User: The target is a ricin B lectin domain-containing protein from Streptomycetaceae.

Target sequence: MAFLTPPIAAQAAAPEPVYWSFSNNTFYPNQCLTGGKTNSAGTASVFMATCTGSSYQKWDWRGEDPTNPSFLELQNKATGLCLATDYKNEDNNAVWASTCEWRPGMRFRYVFNSEPNSGGELMSDFTHPPYGDYAELRPTAAGAVYNGQFDNEWNGTF

Starting minibinder: MKRFKMIFEGNKIVFVWNESLFSPRVIYYIFKFMKEFFPDGFEMTEEEFREFLKEHGKEDILKN

Predicted complex (target, then binder):
């Protein structure tokens, strides 16, 4: 029998990791999106902490969706967990990290703002009907991170 | 006519006009390749950009 398997169509070997850090100085200088240690439930908190170059503050864009290529998962280097959010029509959707699953609540993109050196927005693969735009990550003064409609500035670096 | 623009400062991307909605991972690979030819960035139509990649055998970076 001479069945050729179809070529694995550039379901490409996962690209080499490109670790990004995301800082946001809305409330305090030098604050980075940080994943916590994995708890007994297999999840982790997500919060703002001083940028240190920690592997807990490094995120790899992963996944592949040929129908919606702008949005990818963000996998934490330290834990291997993916950034996750509730995607309800509200301003304070929870944000955490958990086992990577290909679903809207785990897909994000970074979009540069319209002026140079003005950072960008971390958008989730979810639109808020009343706002008509993609929901965005935002910090609070207490160092929490939520997902909803909010104007702010993230600096993505690698 | 769609336009695509990036501005670089050293090893940092400081601006992207992303009319083609490239993912951030693809944007990184575009940066990695294009900075070798345009150290301060570039602006061109999407057609010109895709032809530039084709001429250098690099169309595959858009599939990352």
């Amino acid at each position: 029998m001479a069945f050729l398997t179809p070529p694995i169509a550039a379901q490409a070997a996962a690209p080499e990791p490109v670790y990004w850090s995301f800082s946001n100085n809305t409330f305090y200088p030098n604050q980075c999106l940080t994943g916590g240690k994995t708890n007994s439930a297999g999840t982790a908190s997500v919060f703002m902490a001083t940028c240190t170059g920690s592997s807990y503050q490094k995120w790899d864009w992963r996944g592949e969706d040929p129908t919606n290529p702008s949005f990818l998962e963000l996998q934490n280097k330290a834990t291997g967990l993916c950034l996750a959010t509730d995607y309800k029509n509200e301003d304070n959707n929870a944000v955490w990290a958990s086992t990577c699953e290909w679903r809207p609540g785990m897909r994000f993109r970074y979009v540069f703002n319209s002026e140079p050196n003005s950072g960008g927005e971390l958008m989730s693969d979810f639109t808020h009907p009343p706002y008509g735009d993609y929901a965005e990550l935002r910090p609070t003064a207490a160092g929490a991170v939520y997902n909803g409609q909010f104007d702010n500035e993230w600096n993505g670096t690698f | 006519m769609k336009r695509f623009k990036m501005i670089f400062e050293g090893n940092k991307i400081v601006f992207v006009w992303n009319e083609s909605l490239f993912s951030p991972r693809v944007i990184y690979y575009i940066f990695k390749f294009m900075k070798e030819f345009f150290p301060d960035g570039f602006e061109m139509t999407e057609e010109e950009f895709r032809e530039f990649l084709k001429e250098h055998g690099k169309e595959d970076i858009l599939k990352n």

Reply: Every structure and binding outcome here is computed rather than measured in an experiment.

User: Could the binder mutations E9L, S23A and P24G boost affinity?

Reply: No, predicted binding falls sharply. Originally, binder E9 hydrogen-bonds to target N117, S23 rests on target S70 and L72, and P24 nestles against target W20, W61 and Y110. The candidate has no reliable placement. Glycine may sacrifice that aromatic packing and loosen the first helix, though its effect isn't isolated.

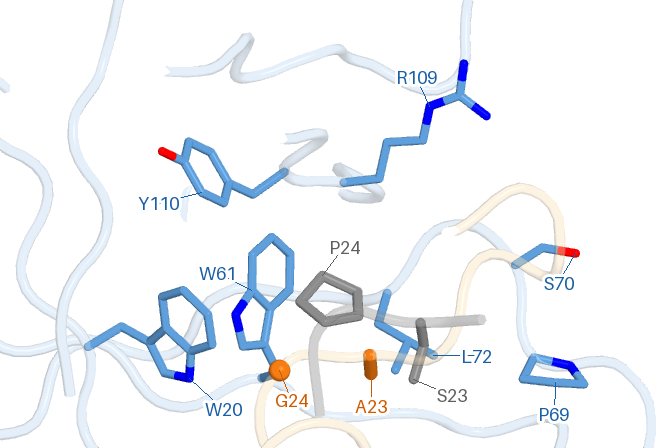
P24G and S23A near target W20, W61, S70 and Y110, with old side chains gray, new ones orange and target residues blue. These views use one predicted model apiece and draw its polar contacts as dashes; the text follows the consensus of the predictions, so the two can differ.

User: Do E9S, N11H and V16L strengthen binding?

Reply: No, modelled binding gets much weaker. Binder E9 normally reaches target N117, loop residue N11 grazes target F158, and strand residue V16 lies against target F112. Without a dependable complex, the cause stays unclear.

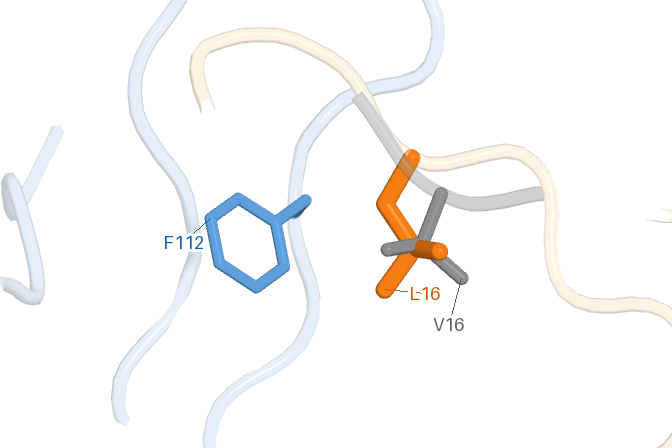
V16L beside target F112.

User: What's the outcome of E9Y, R25D and Y29E?

Reply: A large predicted reduction, with uncertain docking. In the starting helix, R25 hydrogen-bonds to the target backbone at W61 and G63, and Y29 does so at target E16. Acidic replacements probably cannot donate those bonds, and E9Y may contribute too.

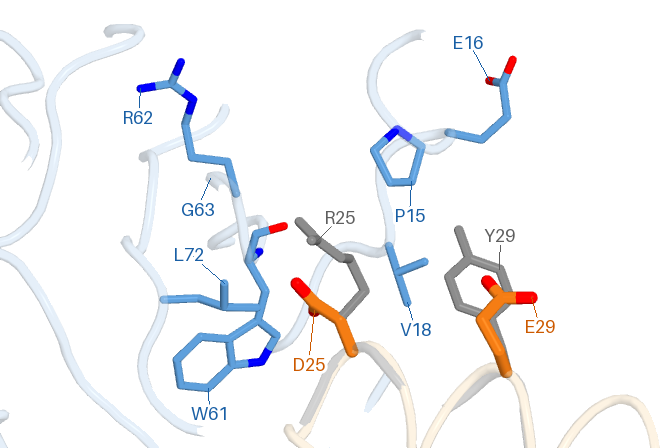
R25D and Y29E overlaid on the earlier pose, near target P15, E16, W61 and G63.

User: Could F15L, L21Q and F31K boost affinity?

Reply: No, they likely reduce it greatly, and no convincing complex emerges. Binder F15 originally lies along target S114, E115 and P116, and F31 meets target F158, while binder L21 makes only glancing contact. Losing both aromatic rings is a plausible cause.

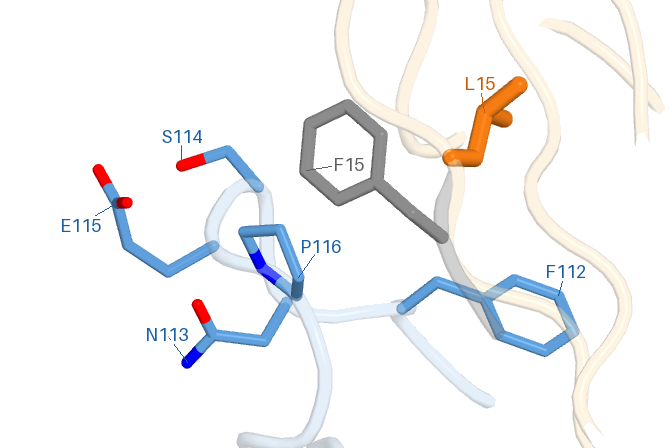
F15L beside target S114, E115 and P116.

User: Do I7R and E9R strengthen binding?

Reply: No, predicted binding gets weaker. On the binder's first strand, R9 keeps the hydrogen bond to target N117, but R7 loses isoleucine's contact with target P116. Binder V14 also stops packing against target N117, so poorer packing on this loop may be responsible.

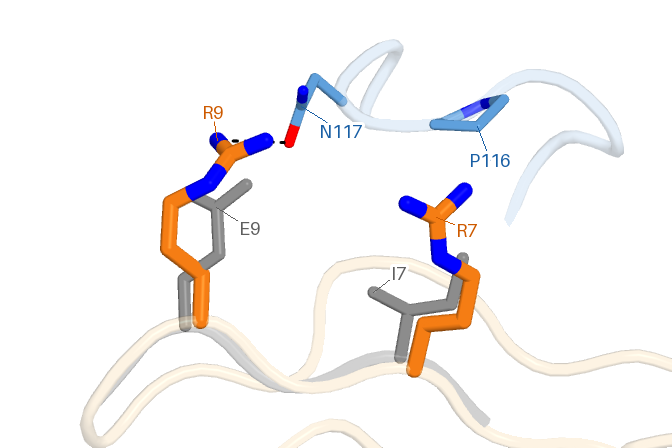
E9R and I7R near target P116 and N117.

User: What's the outcome of N11W and R25H?

Reply: A steep computed drop, with no trustworthy pose. Histidine may be too short for arginine's bonds to target W61 and G63, although the bulky tryptophan introduced near target F158 could also matter.

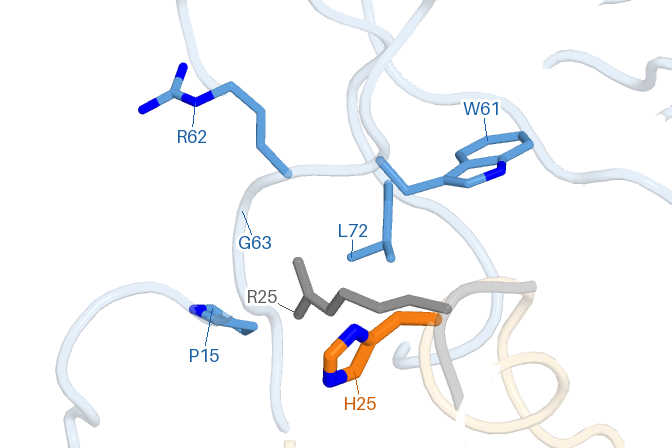
R25H overlaid on the earlier pose, near target W61, G63 and L72.

User: Could I13V, V16N and Y29L improve affinity?

Reply: No, expected affinity is far lower, and the placement is unresolved. Binder I13 and V16 originally cover target F112, with I13 also touching target F158. Shrinking one and making the other polar may weaken that hydrophobic patch, while leucine lacks the hydroxyl for binder Y29's bond to target E16.

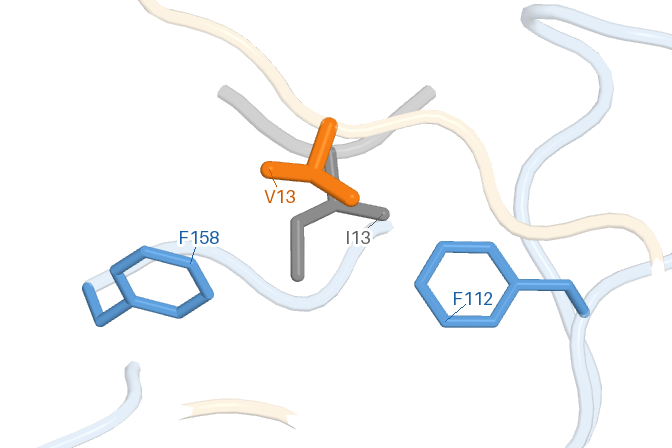
I13V overlaid on the earlier pose, beside target F112 and F158.

User: Do E9R and R25D strengthen binding?

Reply: No, predicted binding gets much weaker, with no settled pose. E9R preserves its bond to target N117 when paired with I7R, so suspicion falls on R25D. A short, negative side chain seems ill suited to the backbone carbonyls of target W61 and G63.

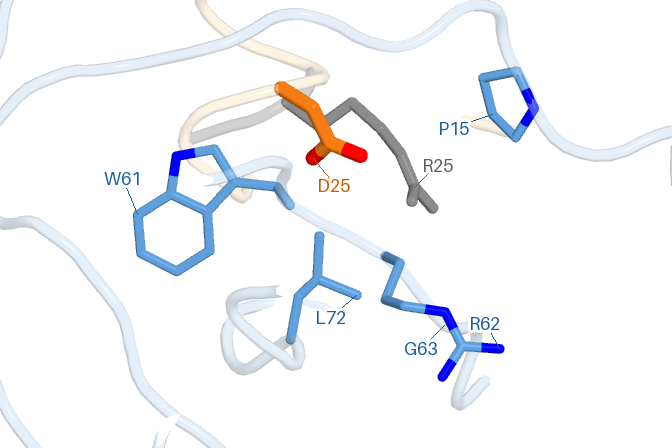
R25D overlaid on the earlier pose, near target W61, R62 and G63.

User: What's the outcome of F15T and R25I?

Reply: A predicted reduction, so the starting design remains the running best. Binder I25 touches target W61 and L72 but forfeits arginine's hydrogen bonds. Binder T15 trades ring packing for bonds to the target backbone at N113 and S114, and the bonds to target N117 vanish. The new contacts apparently fail to compensate.

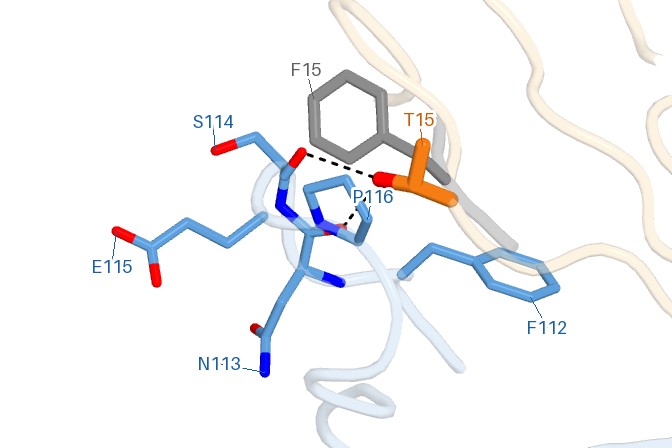
F15T beside target N113, S114 and P116.

User: Could S20E, L21D and P24I boost affinity?

Reply: Yes, they likely boost it, and this candidate becomes the running best. Binder I24 keeps proline's contacts with target W20, W61 and Y110 and adds F112. The new acidic loop residues only brush target S70 and P69, and binder Y29 loses its bond to target E16. Either the added packing or the loop's charge could explain the gain.

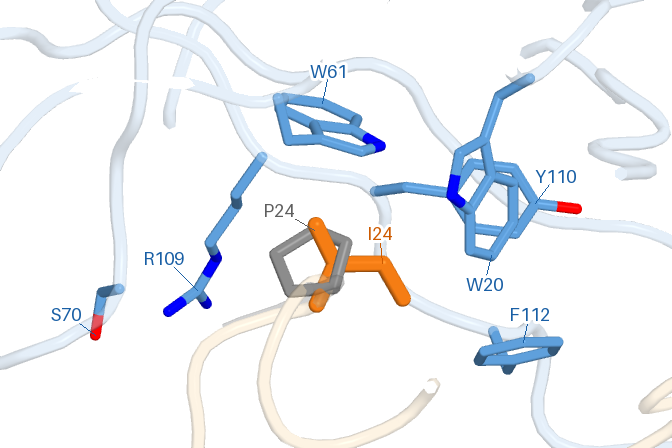
P24I among target W20, W61, Y110 and F112.

User: Do F15Y, V16I and F31L strengthen binding?

Reply: No, modelled binding gets far weaker. In the running best, binder F15 meets target S114 and P116, V16 meets target F112, and F31 meets target F158. These conservative mutations may disturb a close fit, but there is no reliable pose to show how.

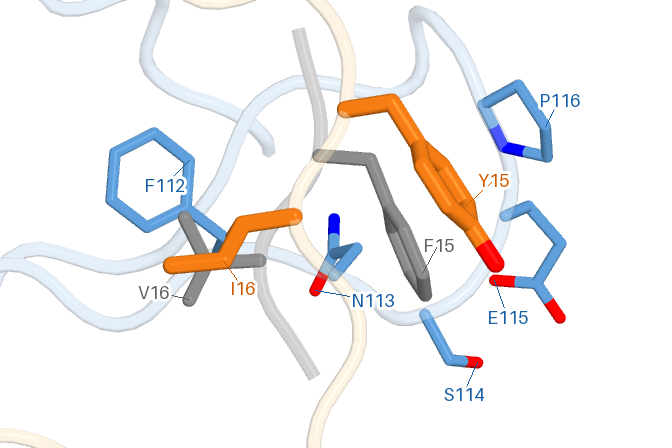
F15Y and V16I along target F112 through P116.

User: What's the outcome of W17K and I24P?

Reply: No meaningful predicted shift, so neither is kept. Binder position 17 has no stable contact either way. Proline retains target W20 and W61 but exchanges Y110 and F112 for R109. Binder S23 regains target S70 while binder R25 leaves target P15, so the changes may cancel out.

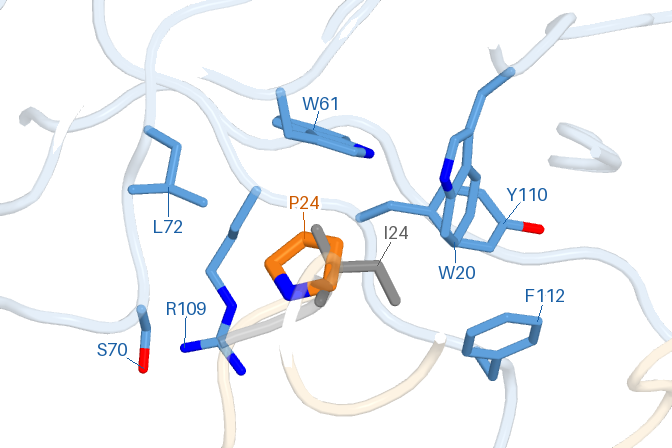
I24P near target W20, W61, R109 and F112.

User: Could F15R, W17K and I24P together boost affinity?

Reply: Yes, predicted binding improves, and all three enter the running best. Only F15R distinguishes this from the previous candidate, so it earns the credit in this background. Binder R15 spans target S114, E115 and P116, adding E115 to phenylalanine's contacts, perhaps helped by opposite charges. Binder K17 now touches target S114, and binder P24 meets target W20, W61, R109 and Y110. Backbone pairing also moves: binder V16 bonds to target N113, while binder V14 releases target N117.

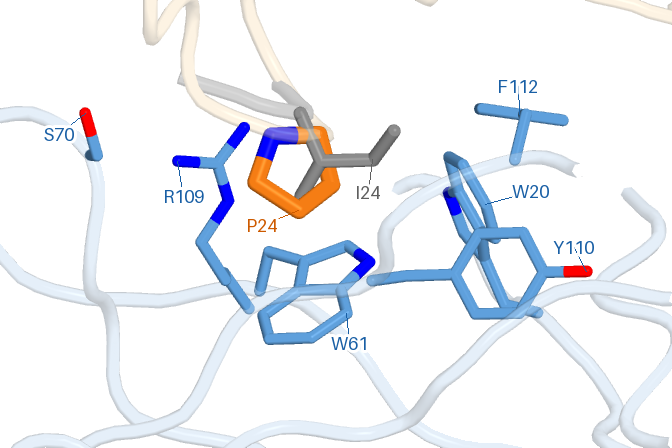
I24P near target W20, W61, R109 and Y110.

User: Do V16L and Y29K strengthen binding?

Reply: No, computed binding stays about the same, and the running best stands. Binder L16 preserves valine's packing on target F112 and its backbone bond to target N113. Binder K29 gives up only faint contacts with target P15, E16 and V18, suggesting that tyrosine now contributes little.

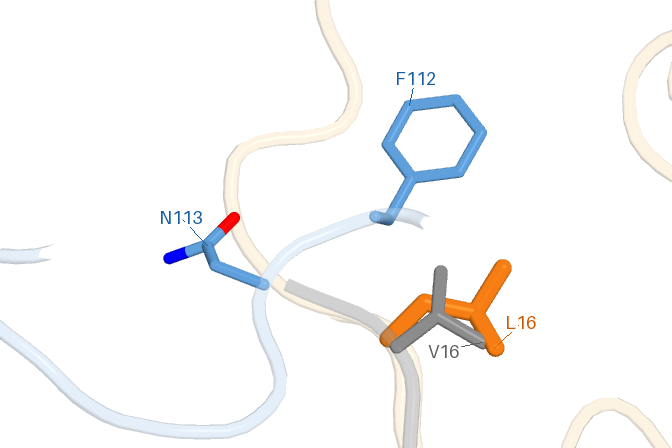
V16L beside target F112 and N113.

User: What's the outcome of S23N and R25W?

Reply: A predicted reduction, so both are dropped. Binder N23 adds a bond to the backbone of target P69. Binder W25 gains packing and still bonds to target W61, but loses target G63. Arginine's bridge between those backbone sites may matter more than bulk, though the mutations aren't separated.

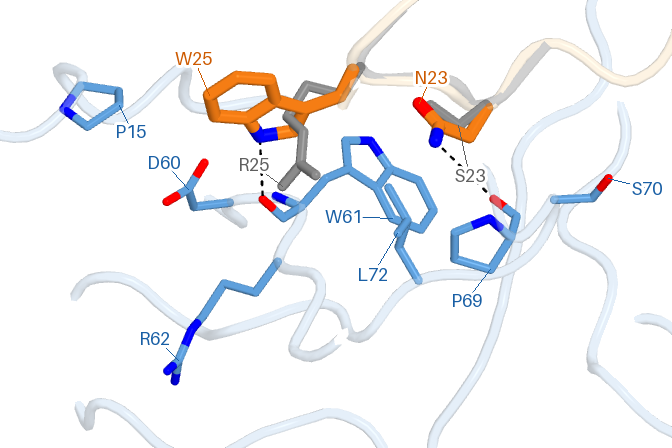
R25W and S23N near target W61, P69, S70 and L72.

User: Could F22R and Y29S boost affinity?

Reply: Yes, they likely do, and both join the running best. Binder F22 only skims target S70 and R109, whereas R22 hydrogen-bonds to target R109 through its own backbone. Binder S29 loses tyrosine's marginal contacts, and binder N64 gains a bond to the backbone of target P69. The binder's loop may settle better, but neither new side chain directly explains the gain.

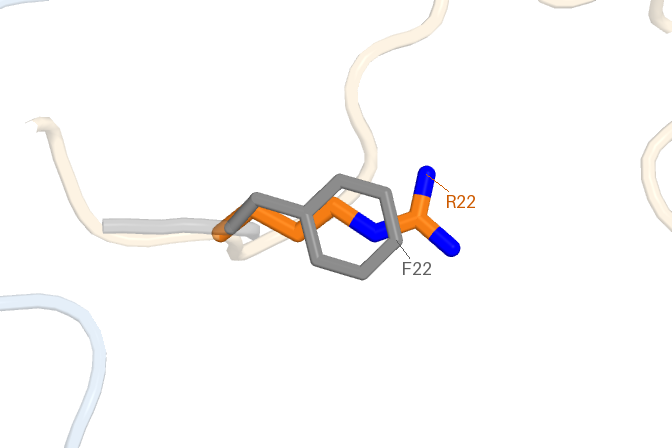
F22R, with no target residue close enough to be drawn.

User: Which design is best overall?

Reply: That last candidate, which carries F15R, W17K, S20E, L21D, F22R and Y29S, with proline restored at position 24. Its predicted binding is far better than the starting design's, and its interface is modelled with confidence.

Final sequence: MKRFKMIFEGNKIVRVKNEEDRSPRVIYSIFKFMKEFFPDGFEMTEEEFREFLKEHGKEDILKN

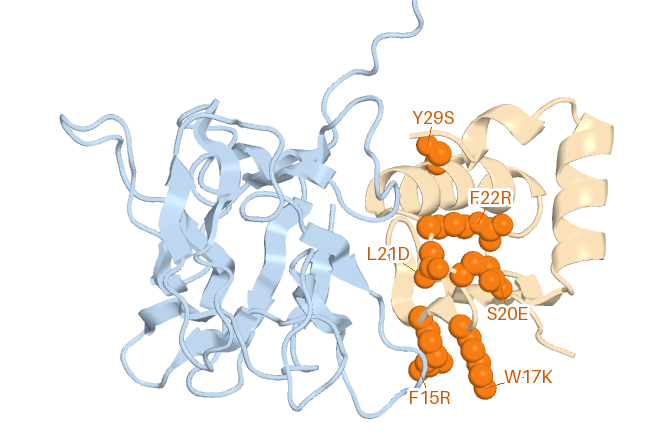
The whole final complex, with the target pale blue, the binder pale orange and side chains that differ from the start as orange spheres.

User: What does this target want from a binder?

Reply: The predictions favor a helix with proline or isoleucine at binder position 24, against target W20, W61 and Y110, followed by arginine at 25 to bond with the target backbone at W61 and G63. They also favor hydrophobic cover for target F112 and F158, supplied by binder I13, V16, I27, Y28 and F31.

On the binder's second strand, the best model lays arginine at 15 along target S114 through P116 and pairs the backbone with target N113. In the following binder loop, acidic E19 and D21 form salt bridges with target R109, which also bonds to the backbone of binder E20 and R22. Binder position 29 needs no aromatic ring in this setting.

The binder changes to avoid are replacing R25, putting glycine at 24, making 16 polar and removing the ring at 31. Each appears only in candidates predicted to bind worse, though always alongside other mutations, so these cautions remain inferences.